# Reading the interface of a minibinder, one mutant at a time

The target is citrate lyase holo-[acyl-carrier protein] synthase from Anaeromyxobacter, and the binder is a 65-residue helical miniprotein.

Target sequence: MAPSSTPYEESKGSILAARDARQAEMDRHLGAGALVLAVSLGIPGAEKTPPGAVALFAWAVGQVLEAFPGARLLHSCSDALGPFALFAAPASPAEAKARCVGIEASCPAARLVDLDVYSPRGASIDRASLQLPPRTCLCCEQPARECICLGRHGFPEIVARARALLAGLGS

Starting binder: MTHEEEFEKAKELLDRLLFYEPDGEDSPEVRAFGKRLYAIERGEVSSEEEESEIIEFMKRNYGIR

Predicted structure:
Amino acid sequence: MAPSSTPYEESKGSILAARDARQAEMDRHLGAGALVLAVSLGIPGAEKTPPGAVALFAWAVGQVLEAFPGARLLHSCSDALGPFALFAAPASPAEAKARCVGIEASCPAARLVDLDVYSPRGASIDRASLQLPPRTCLCCEQPARECICLGRHGFPEIVARARALLAGLGS
Amino acid sequence: MTHEEEFEKAKELLDRLLFYEPDGEDSPEVRAFGKRLYAIERGEVSSEEEESEIIEFMKRNYGIR
């Protein structure tokens, strides 16, 4: 149990503020007639930019720009959750989601990348709309949400897996 | 399970969803409950009713045992 004045407690406040700020920025662009892509990382643990995270994000942005000719950067920042970017892209919602799922599956480290697709009307496009199963757990082959809710994997195992994935990116 | 035990479990899972898991949850509802939990942790709110609402949300949506 952490003391109330530790970096951990201060990180909670800044993470919540970052989530609100990201949503506010997305709201400025969603529903305005453009398809929007959000690029972010899902890094476990309190340290959101461990070694390799910046390189992984740069890789993910490169993949988006390659997969979406004509993509335009709408916003980018670094905050308590790490790097974040929004793009407008000229693609149908289903096509955009398929390309993003492909990027997320294209290498082991991409498992830590979140590519979210929002329709021109602002609706989130999920994997179910492509008849795809939910994303599997970082540590096993079960659905990720099930592992979280059941506490199937300990925190040290999850962090170790993420660090291994990040270390593999540069090879 | 006692109220205290249920609250500690709800707190742990909500923290994992918002702060620690790579595949966590970032819905407006989860964020709202995260802010309420954080206010309790900072001592800004002290209410069994507030804790009970967090417990009920987590039981209903995520299955606390």

On the target, the site includes a helix running from Tyr8 to Gln23, a loop around Pro44 and Gly45, and a region containing Leu138, Arg145, Ile148 and Phe155. All structures here are modelled, and every verdict on binding is a prediction, with nothing measured.

Each mutant is made from the parent, meaning the best design so far, and is compared with it. Changes always refer to the binder.

## 1. p.Tyr20Gly and p.Gly24Glu

What verdict would you give this pair of loop changes? Favourable: predicted binding goes up.

Tyr20 rests against target Tyr8, Gly45, Ala46 and Phe155, whereas glycine only grazes the surface. Glu24 gains a salt bridge to target Lys97 and lies against target Arg127. The binder also shifts, so the gain could come from the added charge pair, a more flexible loop, or both. This mutant becomes the parent.

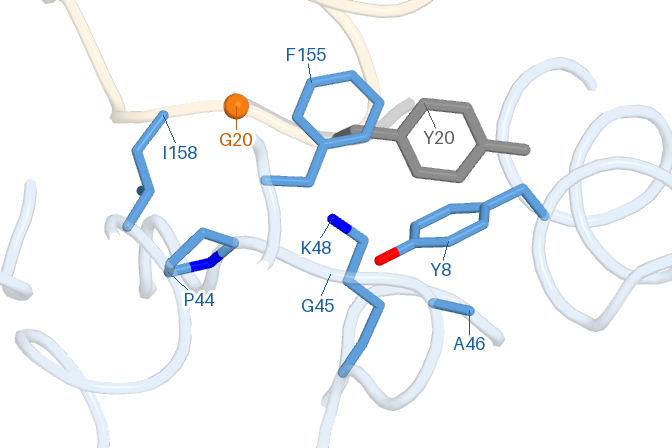
p.Tyr20Gly near target Tyr8, Gly45 and Phe155, with the old side chain in gray, the new residue in orange and target residues in blue. In every panel, a dashed line is a polar contact in that particular model; the text counts only contacts that most of the models share.

## 2. p.Gly34Gln and p.Ser46Asn

Is this mutant affinity-enhancing, affinity-reducing or neutral? It is predicted to enhance affinity.

Gly34, in the second helix, hardly reaches target Leu16, while glutamine extends far enough to hydrogen-bond with target Arg19. Loop position 46 makes no lasting contact either way. Glutamine, which also suits a helix better than glycine, is the likelier contributor, though it is not tested alone. Both changes carry forward.

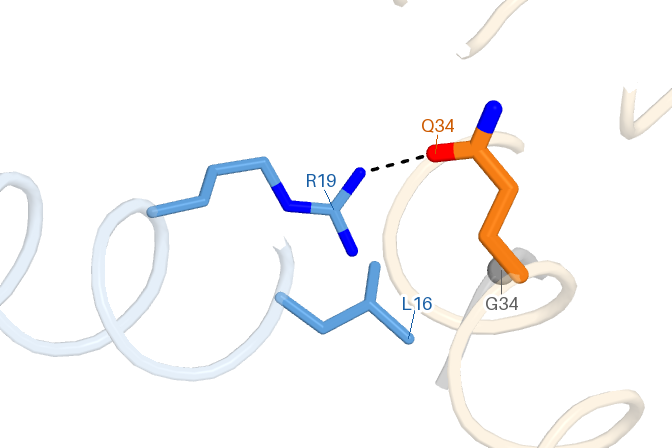
p.Gly34Gln beside target Leu16 and Arg19.

## 3. p.Gly20Gln and p.Tyr62Trp

Does this mutant bind more tightly than the parent? No, predicted binding is much weaker.

Gln20 puts a polar amide against nonpolar target Ile148, Phe155 and Ile158, and binder Glu21 loses contact with target Leu138. In the third helix, Trp62 keeps the tyrosine's contact with target Cys149 but gives up target Arg145. Crowding of the loop may be to blame, as may the bulkier ring. The parent stays.

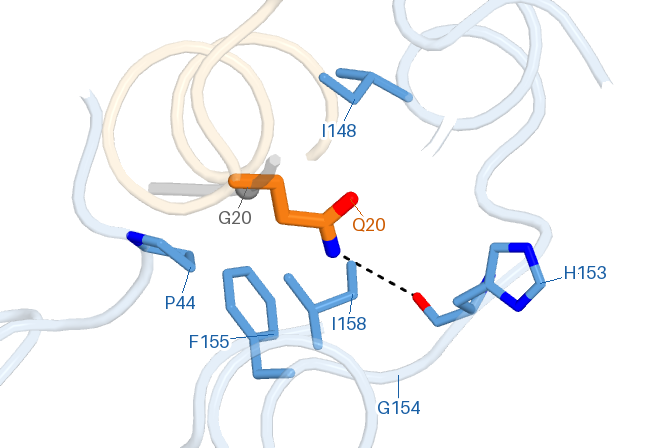
p.Gly20Gln among target Ile148, Phe155 and Ile158.

## 4. p.Gly20Tyr, p.Tyr38Arg and p.Arg42Lys

A colleague thinks this mutant binds more poorly than the parent; do you agree? Yes, it is predicted to bind less well.

The binder shifts, and the restored Tyr20 settles against target Leu138, Ile148 and Ile158, away from its original partners. In the second helix, Arg38 loses the ring's packing against target Lys12 and Leu16 and brings positive charge to a spot by that lysine, which may be costly. Position 42 stays off the interface. The mutant is dropped.

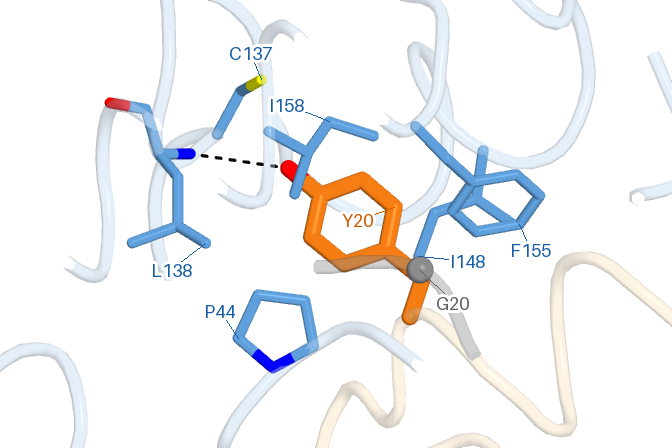
p.Gly20Tyr with target Leu138, Ile148 and Ile158.

## 5. p.Pro22Leu, p.Asp26Asn and p.Tyr38Leu

Would ordering this mutant give you a better binder? Yes, according to the prediction.

In the loop, Pro22 contacts target Gly42, Arg111 and Leu138. With the binder repositioned, Leu22 instead lies on target Ala144, Arg145 and Ile148, a largely nonpolar surface that suits it. Asn26 meets target Arg19, where aspartate had no stable contact. Leu38 rests on target Glu9 and Lys12, leaving target Gly13 and Leu16. Their separate shares are unknown, and all three enter the new parent.

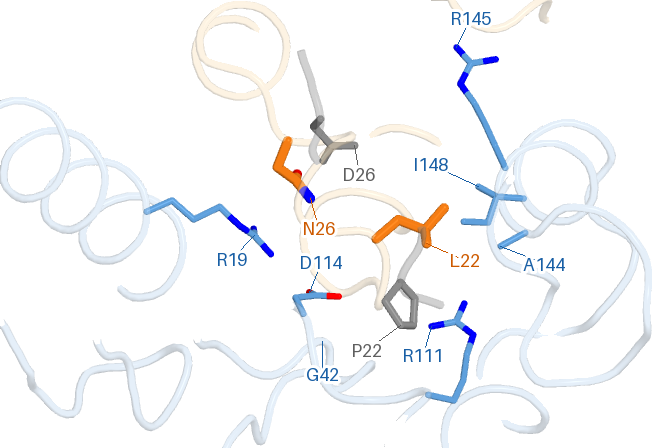
p.Pro22Leu and p.Asp26Asn with target Arg19, Ala144, Arg145 and Ile148.

## 6. p.Phe19Met and p.Tyr62Met

Does this double methionine mutant hold the target more tightly? No, it is expected to hold less tightly.

Phe19, at the end of the first helix, sits in a pocket that includes target Tyr8, Lys12, Ile15, Ala46 and Phe155. Both methionines keep the partners of the rings they replace, so lost contacts do not explain the result. Flexible chains may fit less snugly, and binder Asp23 also comes near the like charge of target Asp114. Neither change is kept.

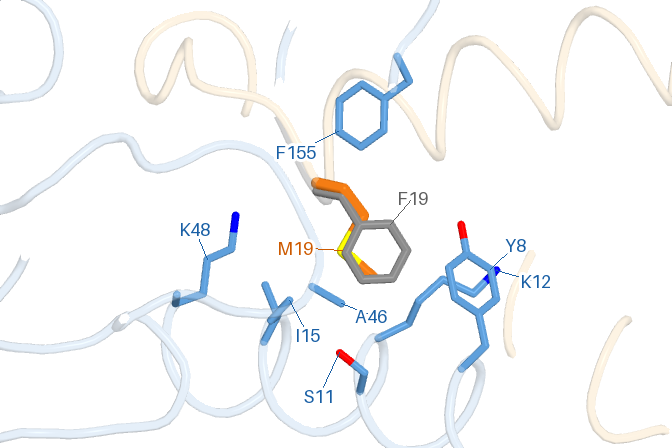
p.Phe19Met among target Tyr8, Lys12, Ile15 and Phe155.

## 7. p.Leu17Tyr and p.Phe19Leu

How would you judge these two changes in the first helix? Very unfavourable: modelled binding falls sharply.

Tyr17 sits against target Ile148, which leucine only brushes. Leu19 retains its backbone hydrogen bonds to target Gly45 and Lys48 but no longer reaches target Ser11, Lys12, Ile15 or Ala46. Together with the methionine result, this suggests that the pocket prefers a broad aromatic ring. The parent is unchanged.

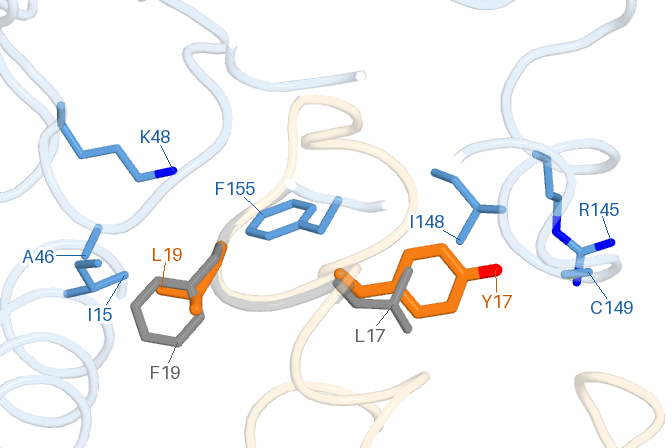
p.Phe19Leu and p.Leu17Tyr with target Ile15, Ala46, Ile148 and Phe155.

## 8. p.Arg16Leu, p.Leu22Ser and p.Gln34Asn

Would you class this mutant as enhancing, reducing or neutral for affinity? Strongly reducing, in the model.

Arg16, in the first helix, spans target Ile148 and Phe155, but leucine reaches only the latter. Ser22 abandons the patch around target Ala144 and Ile148, while Asn34 still touches target Leu16. Stripping two side chains from target Ile148 plausibly contributes to the loss. The mutant is set aside.

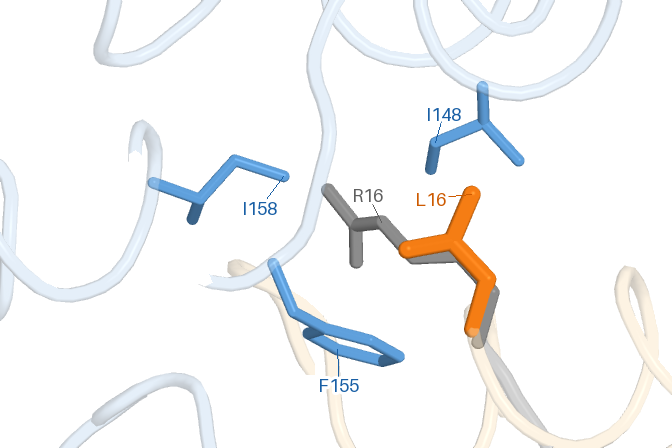
p.Arg16Leu beside target Ile148, Phe155 and Ile158.

## 9. p.Arg31Tyr and p.Val45Ala

Is binding to the target tighter with this pair? No, it is computed to be far weaker.

From the second helix, Arg31 lies along target Leu16 and Arg19 and forms a salt bridge with target Asp20. Tyrosine keeps only the contact with target Arg19, and the binder shifts. Loop position 45 has no regular target partner, so the lost charge pair and packing are the likelier causes. The parent stands.

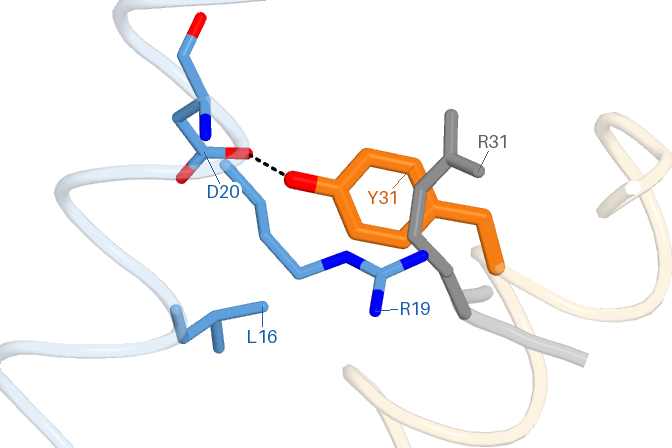
p.Arg31Tyr with target Leu16, Arg19 and Asp20, the old binder laid onto the new pose.

## 10. p.Glu21Pro and p.Glu51Arg

Is a colleague justified in expecting poorer binding here? Yes, the prediction is for weaker binding.

Pro21 touches target Pro44 and Leu138, just as glutamate does, and position 51 in the third helix stays clear of the target. The contacts offer no clear explanation. Proline may restrict the loop, or the charge reversal may be unwelcome near a site rich in arginine. Both changes are discarded.

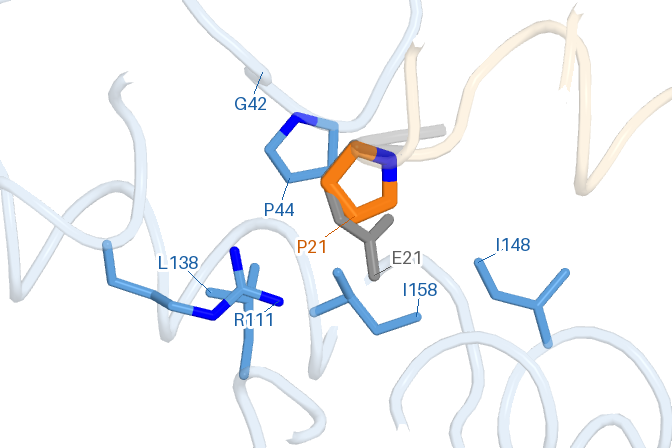
p.Glu21Pro near target Pro44 and Leu138.

## 11. p.Leu18Tyr and p.Phe19Ile

Would this mutant be an upgrade on the parent? No, it is predicted to be a much worse binder.

Leu18 covers target Lys12, Ile15 and Leu16, and its backbone hydrogen-bonds to target Arg19. Tyrosine touches only target Tyr8 and Ile15. Ile19 keeps just target Phe155 and loses the backbone bonds to target Gly45 and Lys48. The end of the first helix appears to need the right shapes as well as nonpolar character. The parent remains.

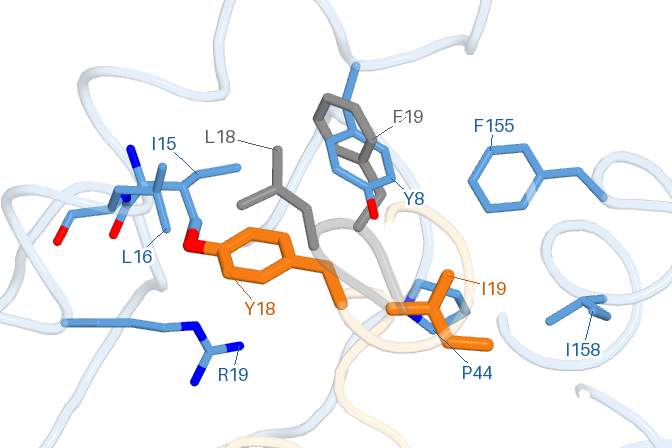
p.Phe19Ile and p.Leu18Tyr with target Tyr8, Ile15, Leu16 and Phe155.

## 12. p.Leu18Met and p.Asn26Ser

Does this mutant grip the target more firmly than the parent? No, less firmly in the model.

Met18 preserves leucine's packing, but its backbone bonds to target Lys48 instead of target Arg19, and binder Phe19 loses its own bond to that lysine. The shorter Ser26 no longer reaches target Arg19. Loosening two links to this arginine may explain the decline. The mutant is not kept.

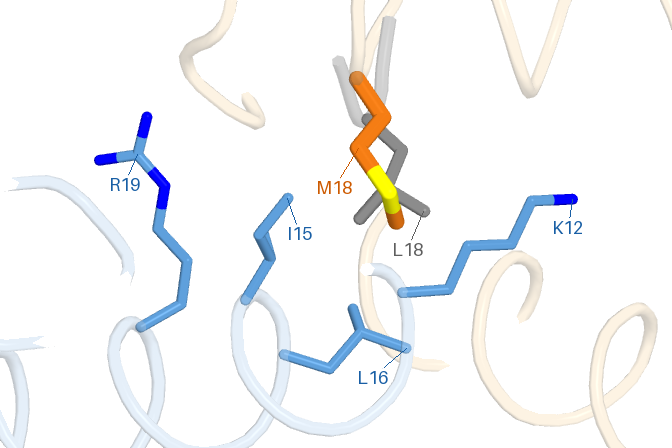
p.Leu18Met against target Lys12, Ile15, Leu16 and Arg19.

## 13. p.Gly20Ile, p.Asp23Tyr and p.Val45Trp

What is your verdict on these three loop changes? Unfavourable, with a large predicted drop in binding.

Ile20 meets target Ile148, Phe155 and Ile158, while binder Glu21 leaves target Pro44 and Leu138. Tyr23 trades a salt bridge with target Arg19 for contacts with target Asp116 and Tyr118. Trp45 makes no lasting contact. Glutamine, tyrosine and isoleucine at position 20 all accompany losses, suggesting that the loop fits best with glycine, though none is tested alone. The parent stays.

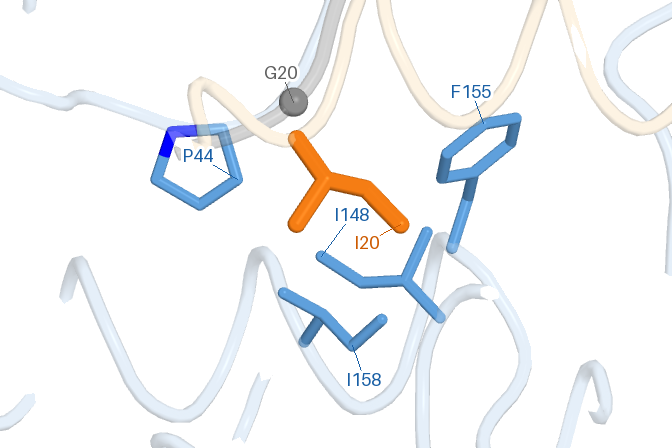
p.Gly20Ile among target Pro44, Ile148, Phe155 and Ile158.

## 14. p.Asp15Gln and p.Arg16Glu

Does this pair enhance affinity, reduce it or leave it alone? It greatly reduces predicted affinity.

Asp15, in the first helix, forms a salt bridge with target Lys12, which neutral glutamine cannot do. Glu16 keeps the contacts with target Ile148 and Phe155, but its charge is reversed. The binder shifts, and its Asp23 parts from target Arg19. Either change could be responsible, and neither carries forward.

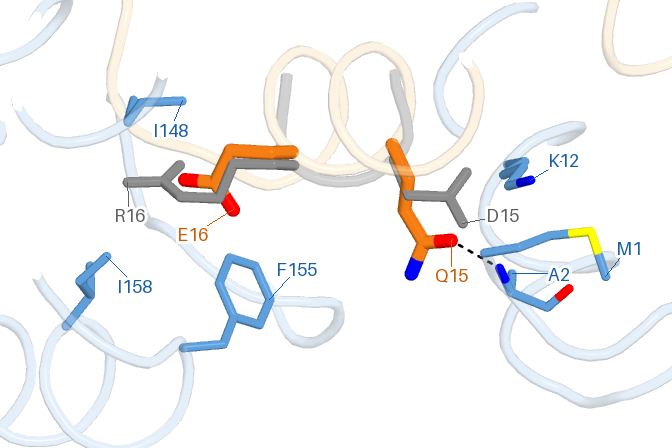
p.Asp15Gln and p.Arg16Glu with target Lys12, Ile148 and Phe155.

## 15. p.Arg31Glu and p.Lys35Gly

Do these changes in the second helix tighten binding? No, the model has it weakening greatly.

Arg31 and Lys35 both pair with target Asp20 and lie against target Leu16. The mutant loses both salt bridges and most of that packing, and the binder moves. Glutamate may also repel the target's aspartate, while glycine may loosen the helix. The parent is retained.

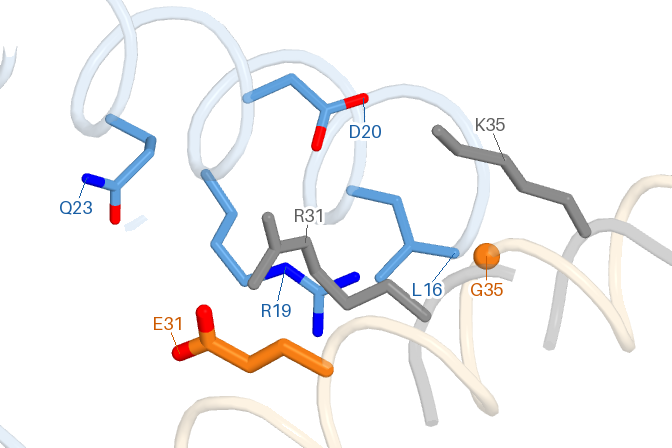
p.Arg31Glu and p.Lys35Gly with target Leu16, Arg19 and Asp20.

## 16. p.Arg31Ala and p.Asn61Gln

Would you side with a colleague who calls this the poorer binder? Yes, its predicted binding is lower.

Ala31 loses the salt bridge with target Asp20 and scarcely reaches target Leu16. In the third helix, Gln61 keeps asparagine's backbone hydrogen bond to target Arg145. All three replacements of Arg31 remove the same charge pair and come with weaker predicted binding, which points to a real role for the arginine. The mutant is dropped.

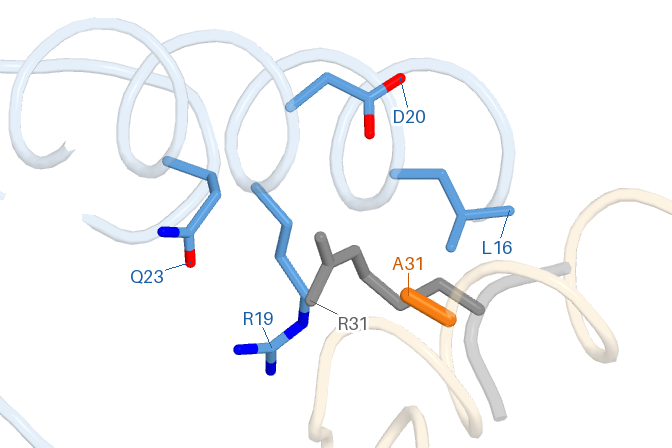
p.Arg31Ala near target Leu16, Arg19 and Asp20.

## 17. p.Leu17Asp and p.Gly43Asp

Would ordering this mutant get you a better binder than you have? No, a far worse one is expected.

Leu17 only skims target Arg19 and Ile148, aspartate skims just the arginine, and loop position 43 is off the interface. Direct contacts explain little. The aspartates may disturb the binder's own structure, since its Arg16, Glu21 and Asp23 each lose a target partner. The parent holds.

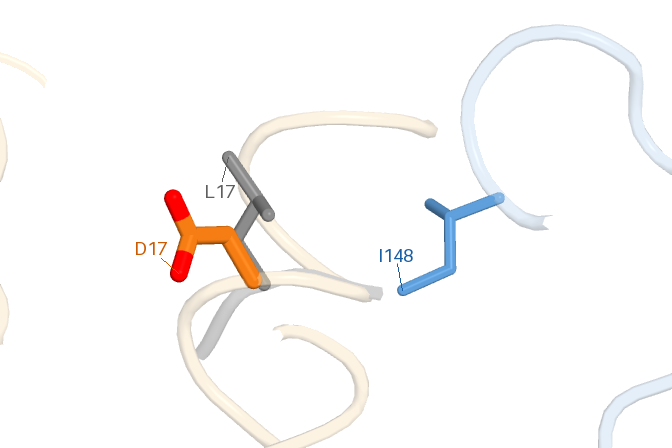
p.Leu17Asp near target Ile148.

## 18. p.Leu13Ile and p.Glu25Asp

Does this mutant bind more tightly than its parent? No, predicted binding is much looser.

In the first helix, Leu13 rests on target Ile148, whereas isoleucine meets target Cys149. In the loop, Asp25 keeps the salt bridge to target Arg145 but loses glutamate's packing along it. Binder Asp23 also leaves target Arg19 and approaches target Asp114, a like charge. Small differences in branching and reach seem to matter here. The parent is kept.

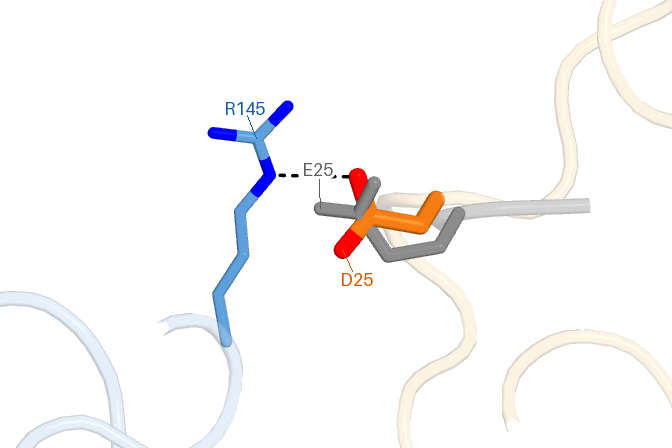
p.Glu25Asp beside target Arg145.

## The resulting design

The best design overall is mutant 5, which carries p.Tyr20Gly, p.Pro22Leu, p.Gly24Glu, p.Asp26Asn, p.Gly34Gln, p.Tyr38Leu and p.Ser46Asn. It is predicted to bind far better than the starting binder, and its interface is modelled with confidence.

Its sequence: MTHEEEFEKAKELLDRLLFGELDEENSPEVRAFQKRLLAIERGEVNSEEEESEIIEFMKRNYGIR

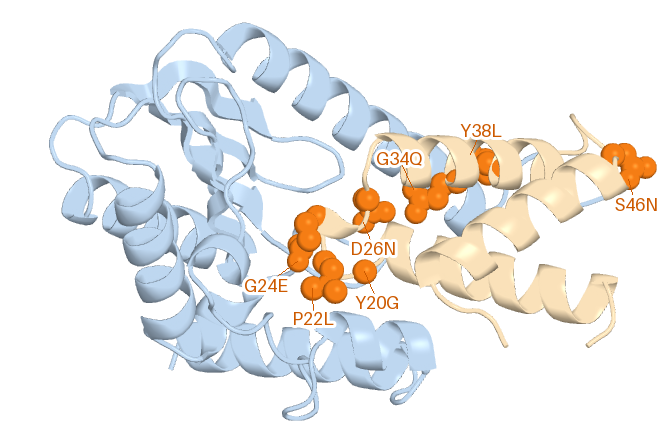
The whole final complex, with the target in pale blue, the binder in pale orange and side chains that differ from the start as orange spheres.

## What this target wants from a binder

Every mutant combines changes, so these preferences are inferred. The predictions favour an aromatic ring at binder position 19, filling the pocket by target Tyr8, Ile15 and Phe155, with Leu18 beside it. They also favour covering target Ile148 with binder Leu13, Leu22 and the long side chain of Arg16, and keeping glycine at binder position 20.

Around this core, they favour complementary charges: binder Arg31 and Lys35 for target Asp20, binder Asp15 and Glu41 for target Lys12, binder Asp23 for target Arg19, and binder Glu25 for target Arg145. Binder Asn26, Gln34, Leu38 and Tyr62 supply further packing.

The predictions argue against replacing binder Phe19 with an aliphatic residue, adding bulk at position 20, shortening the side chains at 22 and 25, or removing the charges at 15 and 31. Even a swap that keeps the same target partners can come with weaker predicted binding.